The site on the 50S ribosomal protein L7Ae-like protein from a Bacillota bacterium posed a problem of mixed chemistry. Leucines and glutamates lay together on a helix, with arginines and a tryptophan around them, so an antibody Fv had to cover hydrocarbon while accommodating charges of both signs. All structures and effects on binding described here were computed, not measured, and may be mistaken.

Target sequence: MSAALTRLKSSPDKVVGLKQTMKAVRRGQAEIVFMARDAEPHVLRDLQKLCEELAVPIEWVASMDELGTAAGIQVGSASAALLRSE

Starting Fv: VH: QVQLVQSGAEVKKPGASVKVSCKASGYTFTDNLISWVRQAPGQGIEWMGWISPKYGITNYAQKVQGRVTMTTDRSTSTAYMDLRSLRSDDTAVYYCARLELIYSSPNHVITSIDVWGQGTTVTVSS VL: DVVMTQSPLSLPVTLGQPASISCRSSQSVVNSNGDIALNWFQQRPGQSPRRLIYKASNRDSGVPDRFSGSGSGTDFTLKISRVEAEDVGFYYCMQQLGPPATFGGGTKVEIK

Structure prediction before any mutation:
Amino acid sequence: MSAALTRLKSSPDKVVGLKQTMKAVRRGQAEIVFMARDAEPHVLRDLQKLCEELAVPIEWVASMDELGTAAGIQVGSASAALLRSE
Amino acid sequence: QVQLVQSGAEVKKPGASVKVSCKASGYTFTDNLISWVRQAPGQGIEWMGWISPKYGITNYAQKVQGRVTMTTDRSTSTAYMDLRSLRSDDTAVYYCARLELIYSSPNHVITSIDVWGQGTTVTVSS
Amino acid sequence: DVVMTQSPLSLPVTLGQPASISCRSSQSVVNSNGDIALNWFQQRPGQSPRRLIYKASNRDSGVPDRFSGSGSGTDFTLKISRVEAEDVGFYYCMQQLGPPATFGGGTKVEIK
């Protein structure tokens, strides 16, 4: 498990799910974004483009189930973000 | 062809502010983030933050958080770094730099600094 | 913050001889995709820095092939196969895996 994913498990400053992740990135609040490799590519396309344009690091996670578990929810998730301190 | 041209040297007293400009040419200004770094005399290089000209979003280094404001003017392709409440340890050469997007494989990108401005010397002395 | 440690701090070298500069990071600068966020910059006396190497081993456009970079994880090296007079100056590694970007303390290369 990566250091970033370990932080996601333990941090209260996070968002989970595509809508919340996109919102955090658009607001400049995301420190790092997690994306599931088994999510449909078109689901993550807009989020991925935005992260690239804003130089937000992307941590790829093997599956939506792994990401959901790390984020502390009972379902799979395609994306999540750690929020930066401001 | 890509060029970042900065404003001239500044001499300031403690407690004052300085605003350094960085005019970009030779590329589409909104395509890339602009990073600001500084280099104190005889010291290494310290990152201060970056700004997205496209979105106006900033990311500031913790050491200067609260004292720095980065802005852009898209009509003149110019980035600005405003540093307030100057102290003697703010004496440095300040650089703007363009962040290049490097596509390493399908759907993967990292960033790097590819072009530097010529630098702006800011001297803070009583 | 990722601490970048360069050695040596000063590197006197004879013209035509090789030079080697080490850079170590306090944690991995390789992302989950295997991309290495490690860069090398040259700063000649009185000039702004210029990029030599990105992604640990890729030479930037216009950089002579006597410069090469290697390494992965936390341990990186910049080599100059045959030092020329124009190579005098400071060399910095930088990681940019994510903010903040951090630089090594620099290595002064000088002719002796």

Residues were numbered sequentially along each chain, not by an antibody convention. In the starting model, heavy-chain Leu33, Trp50, Tyr55 and Ile57 surrounded target Leu54, while heavy-chain Lys54 and Tyr55 bonded to target Glu53.

## Round 1: heavy-chain 33 and 107

Heavy-chain L33M/N107T was strongly disfavored by the calculation relative to the starting design. Leu33 in CDR-H1 had rested against target Leu54 and Ala55, and Asn107 in CDR-H3 had made a backbone hydrogen bond to target Gln48. The variant could not be placed reliably, and neither edit could be blamed alone.

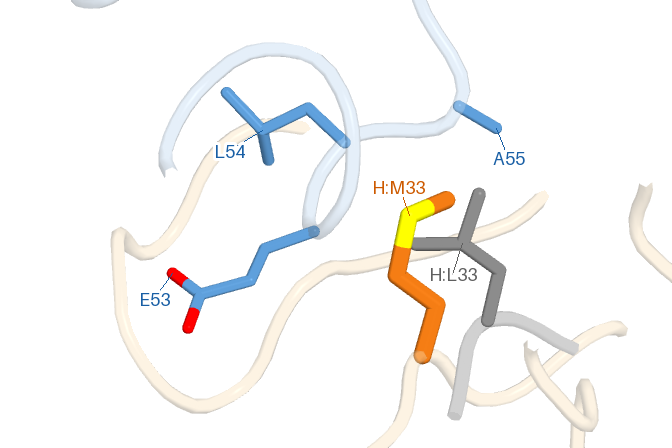
Heavy-chain L33M near target Glu53, Leu54 and Ala55, with the old side chain gray, the new one orange and the target blue. Throughout, dashed lines are the polar contacts of just the one model drawn; the text counts only contacts that most of the models share.

## Round 2: heavy-chain 101 and 111

The calculation favored heavy-chain L101R/T111Q, which became the best design so far. Both CDR-H3 positions had only grazed the target. Arg101 now packed against target Glu52, while Gln111 hydrogen-bonded to that residue's backbone and lay against target Ala55. Longer side chains probably bridged a gap, with arginine also suiting the acidic surroundings.

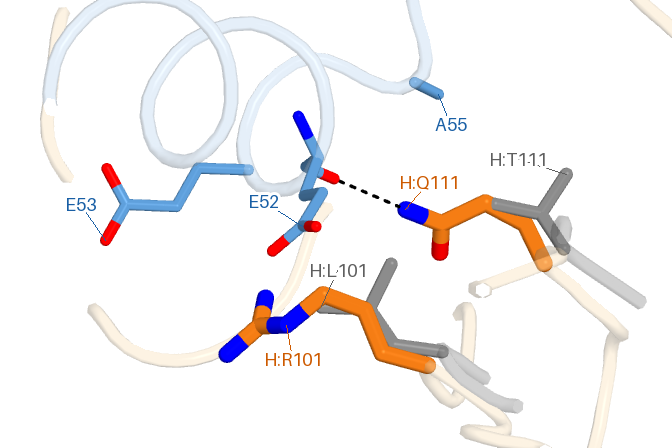
Heavy-chain L101R/T111Q beside target Glu52, Glu53 and Ala55.

## Round 3: heavy-chain 111

Heavy-chain Q111D was heavily disfavored against the new best design. No dependable pose remained. Aspartate is shorter than glutamine and lacks its amide donor, so it presumably could not keep the bond to the target Glu52 backbone, and it brought negative charge to an acidic patch.

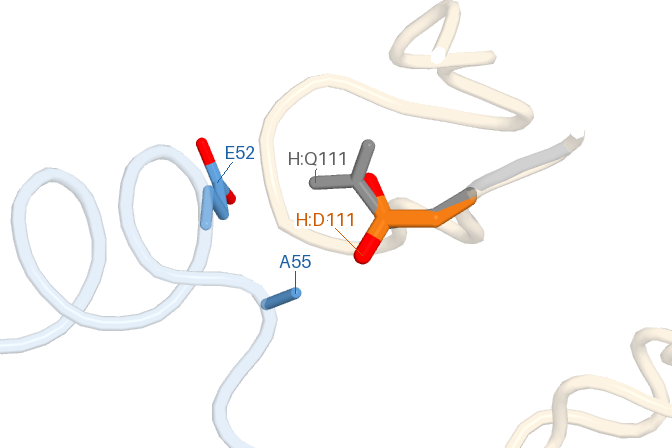
Heavy-chain Q111D, laid onto the earlier pose, with target Glu52 and Ala55.

## Round 4: heavy-chain 101

The calculation also strongly disfavored heavy-chain R101N. With asparagine replacing the arginine that had leaned on target Glu52, the binding mode became uncertain. Leucine had supported a pose without any charge, so asparagine may have lacked both arginine's positive tip and the hydrocarbon bulk of either predecessor.

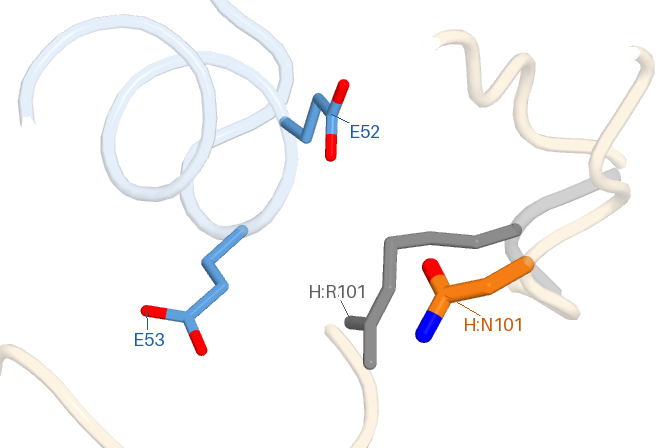
Heavy-chain R101N, superimposed on the earlier pose, near target Glu52 and Glu53.

## Round 5: heavy-chain 33

Heavy-chain L33W was disfavored by a wide margin. The leucine's packing on target Leu54 and Ala55 gave way to an unresolved complex, suggesting that an indole was too large for this space.

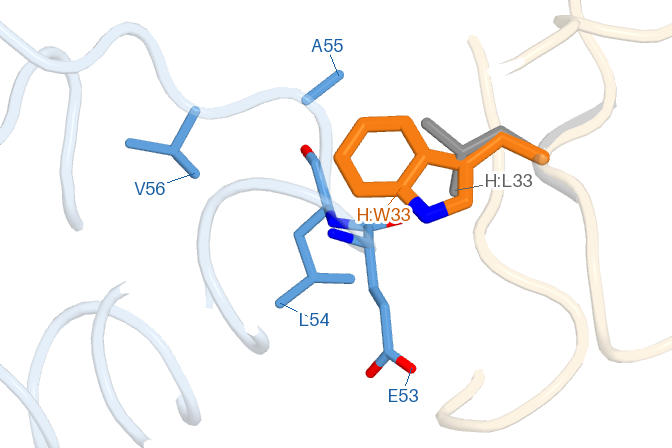
Heavy-chain L33W, laid onto the earlier pose, with target Glu53, Leu54, Ala55 and Val56.

## Round 6: heavy-chain 113

Heavy-chain I113F was favored by the calculation and carried forward. Neither side chain at this CDR-H3 position touched the target consistently, so the contacts did not explain the gain. Better support for the loop was one possibility.

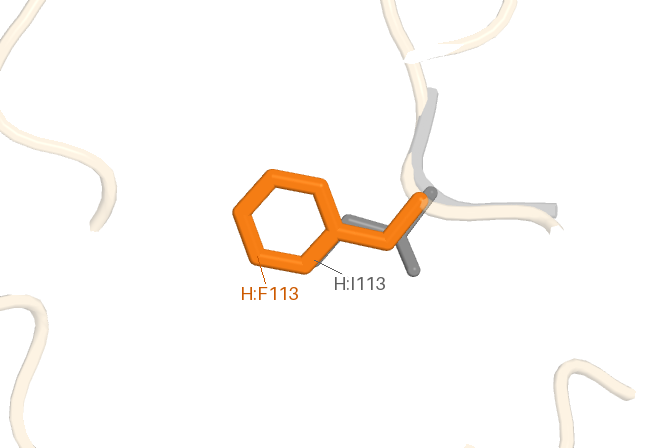
Heavy-chain I113F, with no target residue close enough to draw.

## Round 7: heavy-chain 31 and 57, light-chain 99

Heavy-chain D31S/I57V with light-chain P99Y left the calculation essentially indifferent, and the edits were not kept. Position 31 made no lasting contact either way. In CDR-H2, Val57 retained target Leu54 but lost isoleucine's contact with target Arg26, while heavy-chain Trp50 gained packing on Leu54. Light-chain Tyr99 hydrogen-bonded to the backbone of target Ala55, which proline had only brushed. These changes may have offset one another.

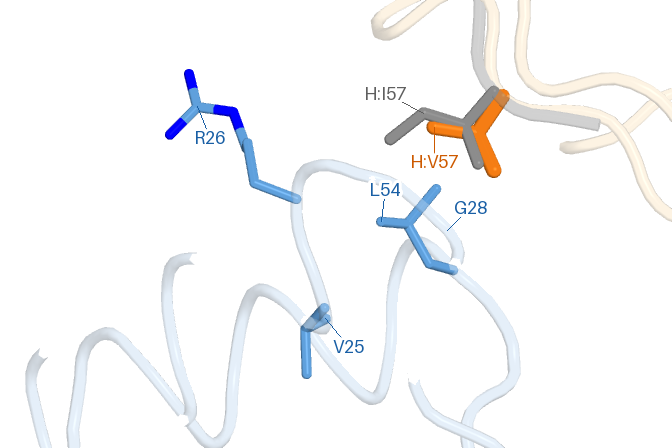
Heavy-chain I57V among target Val25, Arg26, Gly28 and Leu54.

## Round 8: heavy-chain 52 and 107

The calculation disfavored heavy-chain S52A/N107G. Ala52, like serine, scarcely reached target Leu54. At position 107, the backbone hydrogen bond moved from target Gln48 to Trp60. Glycine's flexibility or the loss of the serine hydroxyl could have been responsible.

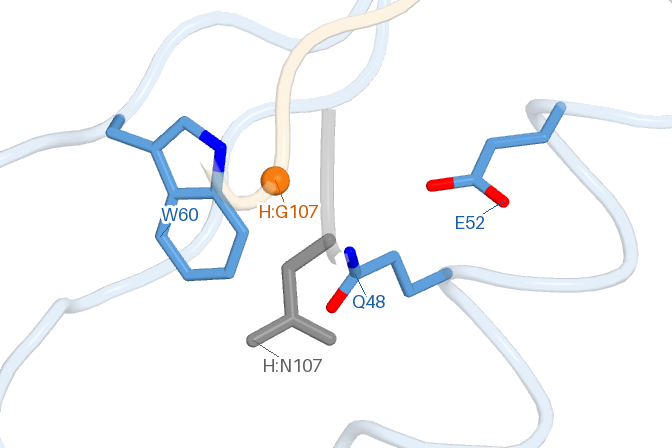
Heavy-chain N107G with target Gln48, Glu52 and Trp60.

## Round 9: heavy-chain 58, light-chain 98

Heavy-chain T58R with light-chain G98I was disfavored. The original residues had lightly touched target Arg84 and Pro57, respectively, and neither replacement held a contact, although light-chain Pro99 settled against target Pro57. Repulsion from Arg84 or strain from replacing a loop glycine might have contributed.

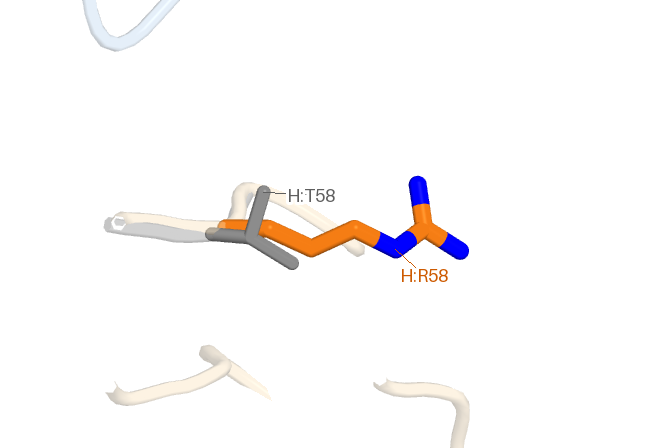
Heavy-chain T58R, with no target residue within drawing range.

## Round 10: heavy-chain 33

Heavy-chain L33G was sharply disfavored by the calculation. Removing the side chain that packed on target Leu54 left no trustworthy pose. Together with the tryptophan result, this suggested a space that needed filling but had limited room.

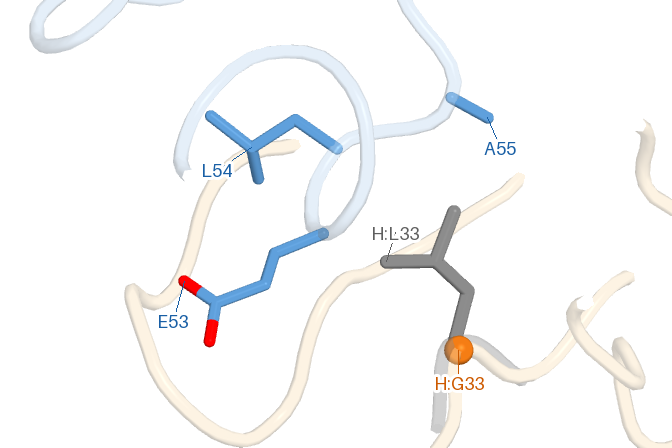
Heavy-chain L33G, laid onto the earlier pose, beside target Glu53, Leu54 and Ala55.

## Round 11: heavy-chain 58 and 109, light-chain 99

The calculation strongly disfavored heavy-chain T58F/V109F combined with light-chain P99V. Phe58 lost threonine's faint contact with target Arg84, while Phe109 packed on target Glu52 as valine had. Light-chain Val99 met target Arg84 instead of skimming Ala55 and Pro57, and heavy-chain Trp50 lost target Ala55. Added bulk may have shifted the fit, but no edit was isolated.

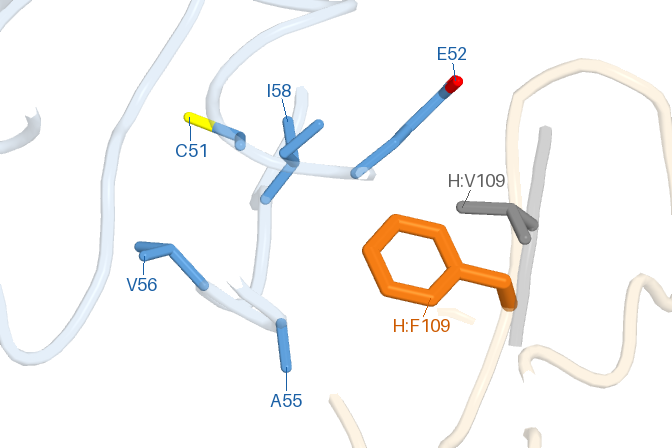
Heavy-chain V109F with target Cys51, Glu52, Ala55, Val56 and Ile58.

## Round 12: heavy-chain 33 and 57

Heavy-chain L33Q/I57L was strongly disfavored. Both original residues had packed on target Leu54, with Ile57 also reaching Arg26, and the variant had no reliable placement. A polar amide against leucine was a plausible cause, though the altered branching at position 57 could also have mattered.

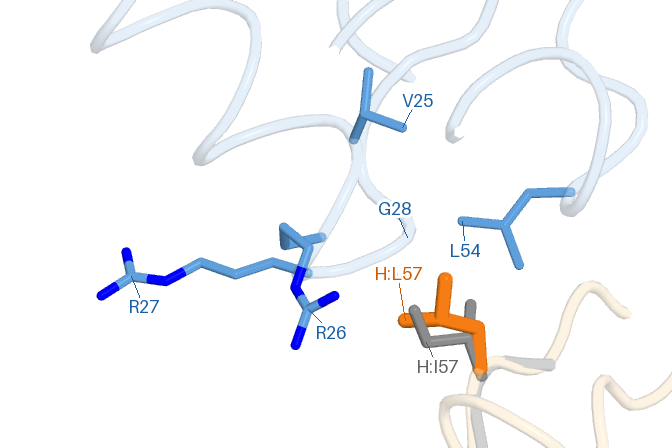
Heavy-chain I57L, laid onto the earlier pose, near target Val25, Arg26, Arg27, Gly28 and Leu54.

## Round 13: heavy-chain 57, 103 and 107

Heavy-chain I57V/Y103R/N107D was favored by the calculation and became the best design so far. Val57 again kept target Leu54 and gave up Arg26. Arg103 formed a salt bridge with target Glu52, which tyrosine had hardly reached. Asp107 exchanged the backbone bond to target Gln48 for one to Trp60, packed against that tryptophan, and paired with target Arg37. Complementary charges on CDR-H3 were the likeliest explanation, although no edit was tested alone.

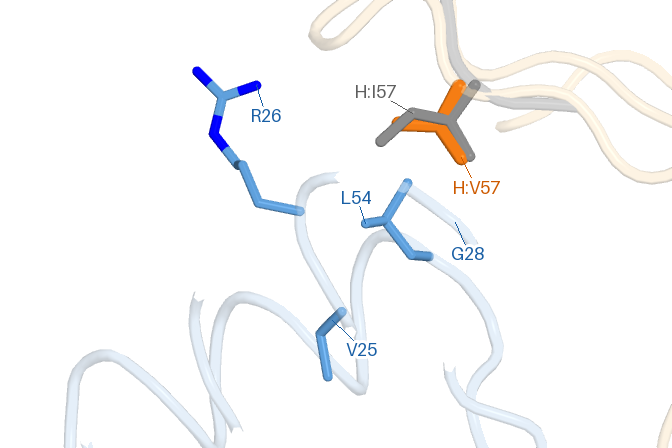
Heavy-chain I57V beside target Val25, Arg26, Gly28 and Leu54.

## Round 14: heavy-chain 33 and 59

Heavy-chain L33F/N59H was disfavored against this new design. Phe33 added target Ala55 to its contact with Leu54, His59 packed on target Arg84 as asparagine had, and heavy-chain Val57 gained target Gly28. However, heavy-chain Gln111 lost its bond to the target Glu52 backbone, which may have outweighed the extra packing.

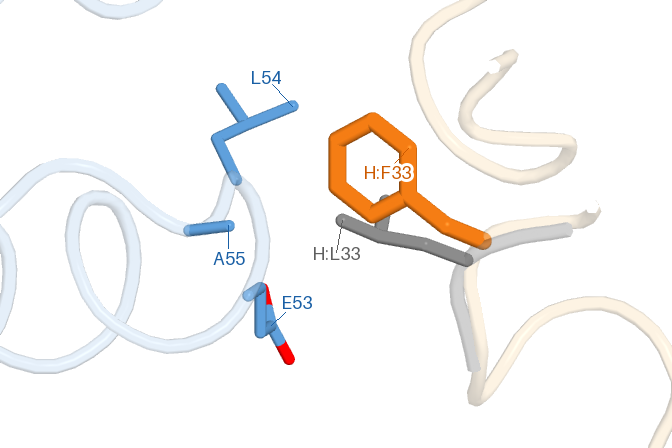
Heavy-chain L33F against target Glu53, Leu54 and Ala55.

## Round 15: heavy-chain 52

The calculation disfavored heavy-chain S52T. Threonine packed on target Leu54 more closely than serine had, but heavy-chain Leu33 lost its own contact there. The added methyl group apparently displaced a more useful partner.

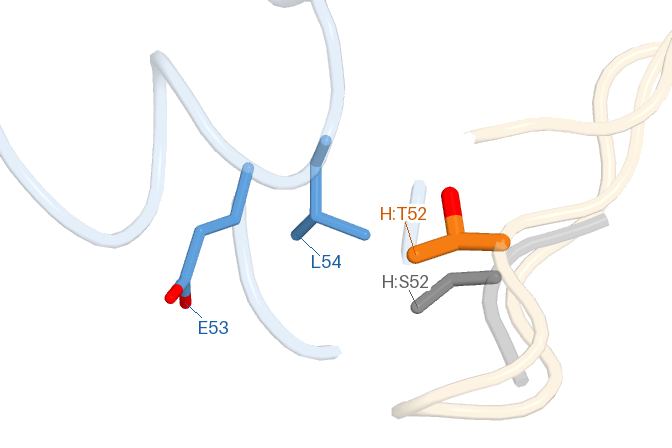
Heavy-chain S52T next to target Glu53 and Leu54.

## Round 16: heavy-chain 57 and 107

Heavy-chain V57T/D107E was disfavored by a large margin. The Fv adopted a different pose, with Thr57 on target Pro57 instead of Leu54, and Glu107 paired with target Arg27 instead of engaging Arg37 and Trp60. Either a hydroxyl in the nonpolar patch or a longer acid could have upset the original arrangement.

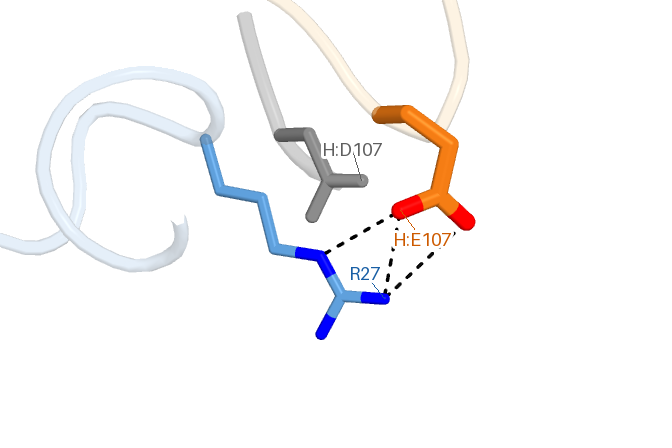
Heavy-chain D107E near target Arg27, with the old binder laid onto the new pose.

## Round 17: heavy-chain 50 and 106

Heavy-chain W50Y/P106S was neither favored nor disfavored, and was not retained. Tyr50 traded tryptophan's packing on target Ala55 for a hydrogen bond to the target Leu54 backbone. Ser106 preserved proline's bond to target Gln48, a backbone interaction that needed no particular side chain.

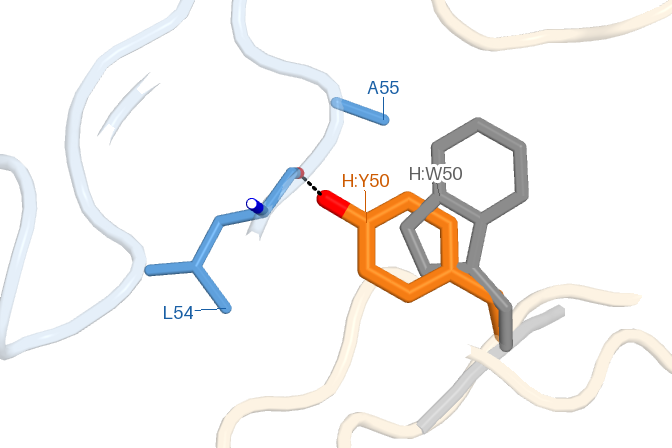
Heavy-chain W50Y with target Leu54 and Ala55.

## The resulting design

The best design overall came from round 13 and carried heavy-chain I57V/L101R/Y103R/N107D/T111Q/I113F with an unchanged light chain. The calculation strongly favored it over the start and modelled its interface with confidence.

Final Fv: VH: QVQLVQSGAEVKKPGASVKVSCKASGYTFTDNLISWVRQAPGQGIEWMGWISPKYGVTNYAQKVQGRVTMTTDRSTSTAYMDLRSLRSDDTAVYYCARLERIRSSPDHVIQSFDVWGQGTTVTVSS VL: DVVMTQSPLSLPVTLGQPASISCRSSQSVVNSNGDIALNWFQQRPGQSPRRLIYKASNRDSGVPDRFSGSGSGTDFTLKISRVEAEDVGFYYCMQQLGPPATFGGGTKVEIK

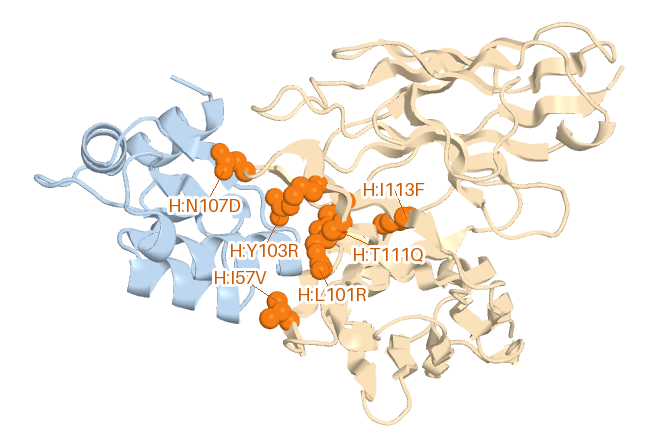
The whole final complex, with the target pale blue, the binder pale orange and side chains differing from the start as orange spheres.

The predictions favored a closely fitted cover over target Leu54 and Ala55, supplied by heavy-chain Leu33, an aromatic residue at 50, Tyr55, and valine or isoleucine at 57, with serine left at 52. Around target Glu52 and Glu53 they favored long, basic or hydrogen-bonding side chains: heavy-chain Lys54, Arg101, Arg103 and Gln111, the last reaching the target backbone. Heavy-chain Asp107 suited target Arg37 and Trp60, while Phe113 helped without direct contact.

The predictions argued against emptying or overfilling heavy-chain position 33, placing asparagine at 101 or aspartate at 111, and crowding target Leu54 from position 52. Variants with larger residues at heavy-chain 58, or with threonine at 57 and glutamate at 107, also fared worse, though only in combination. Added packing was not favored when it cost heavy-chain Leu33 or Gln111 its hold on the target.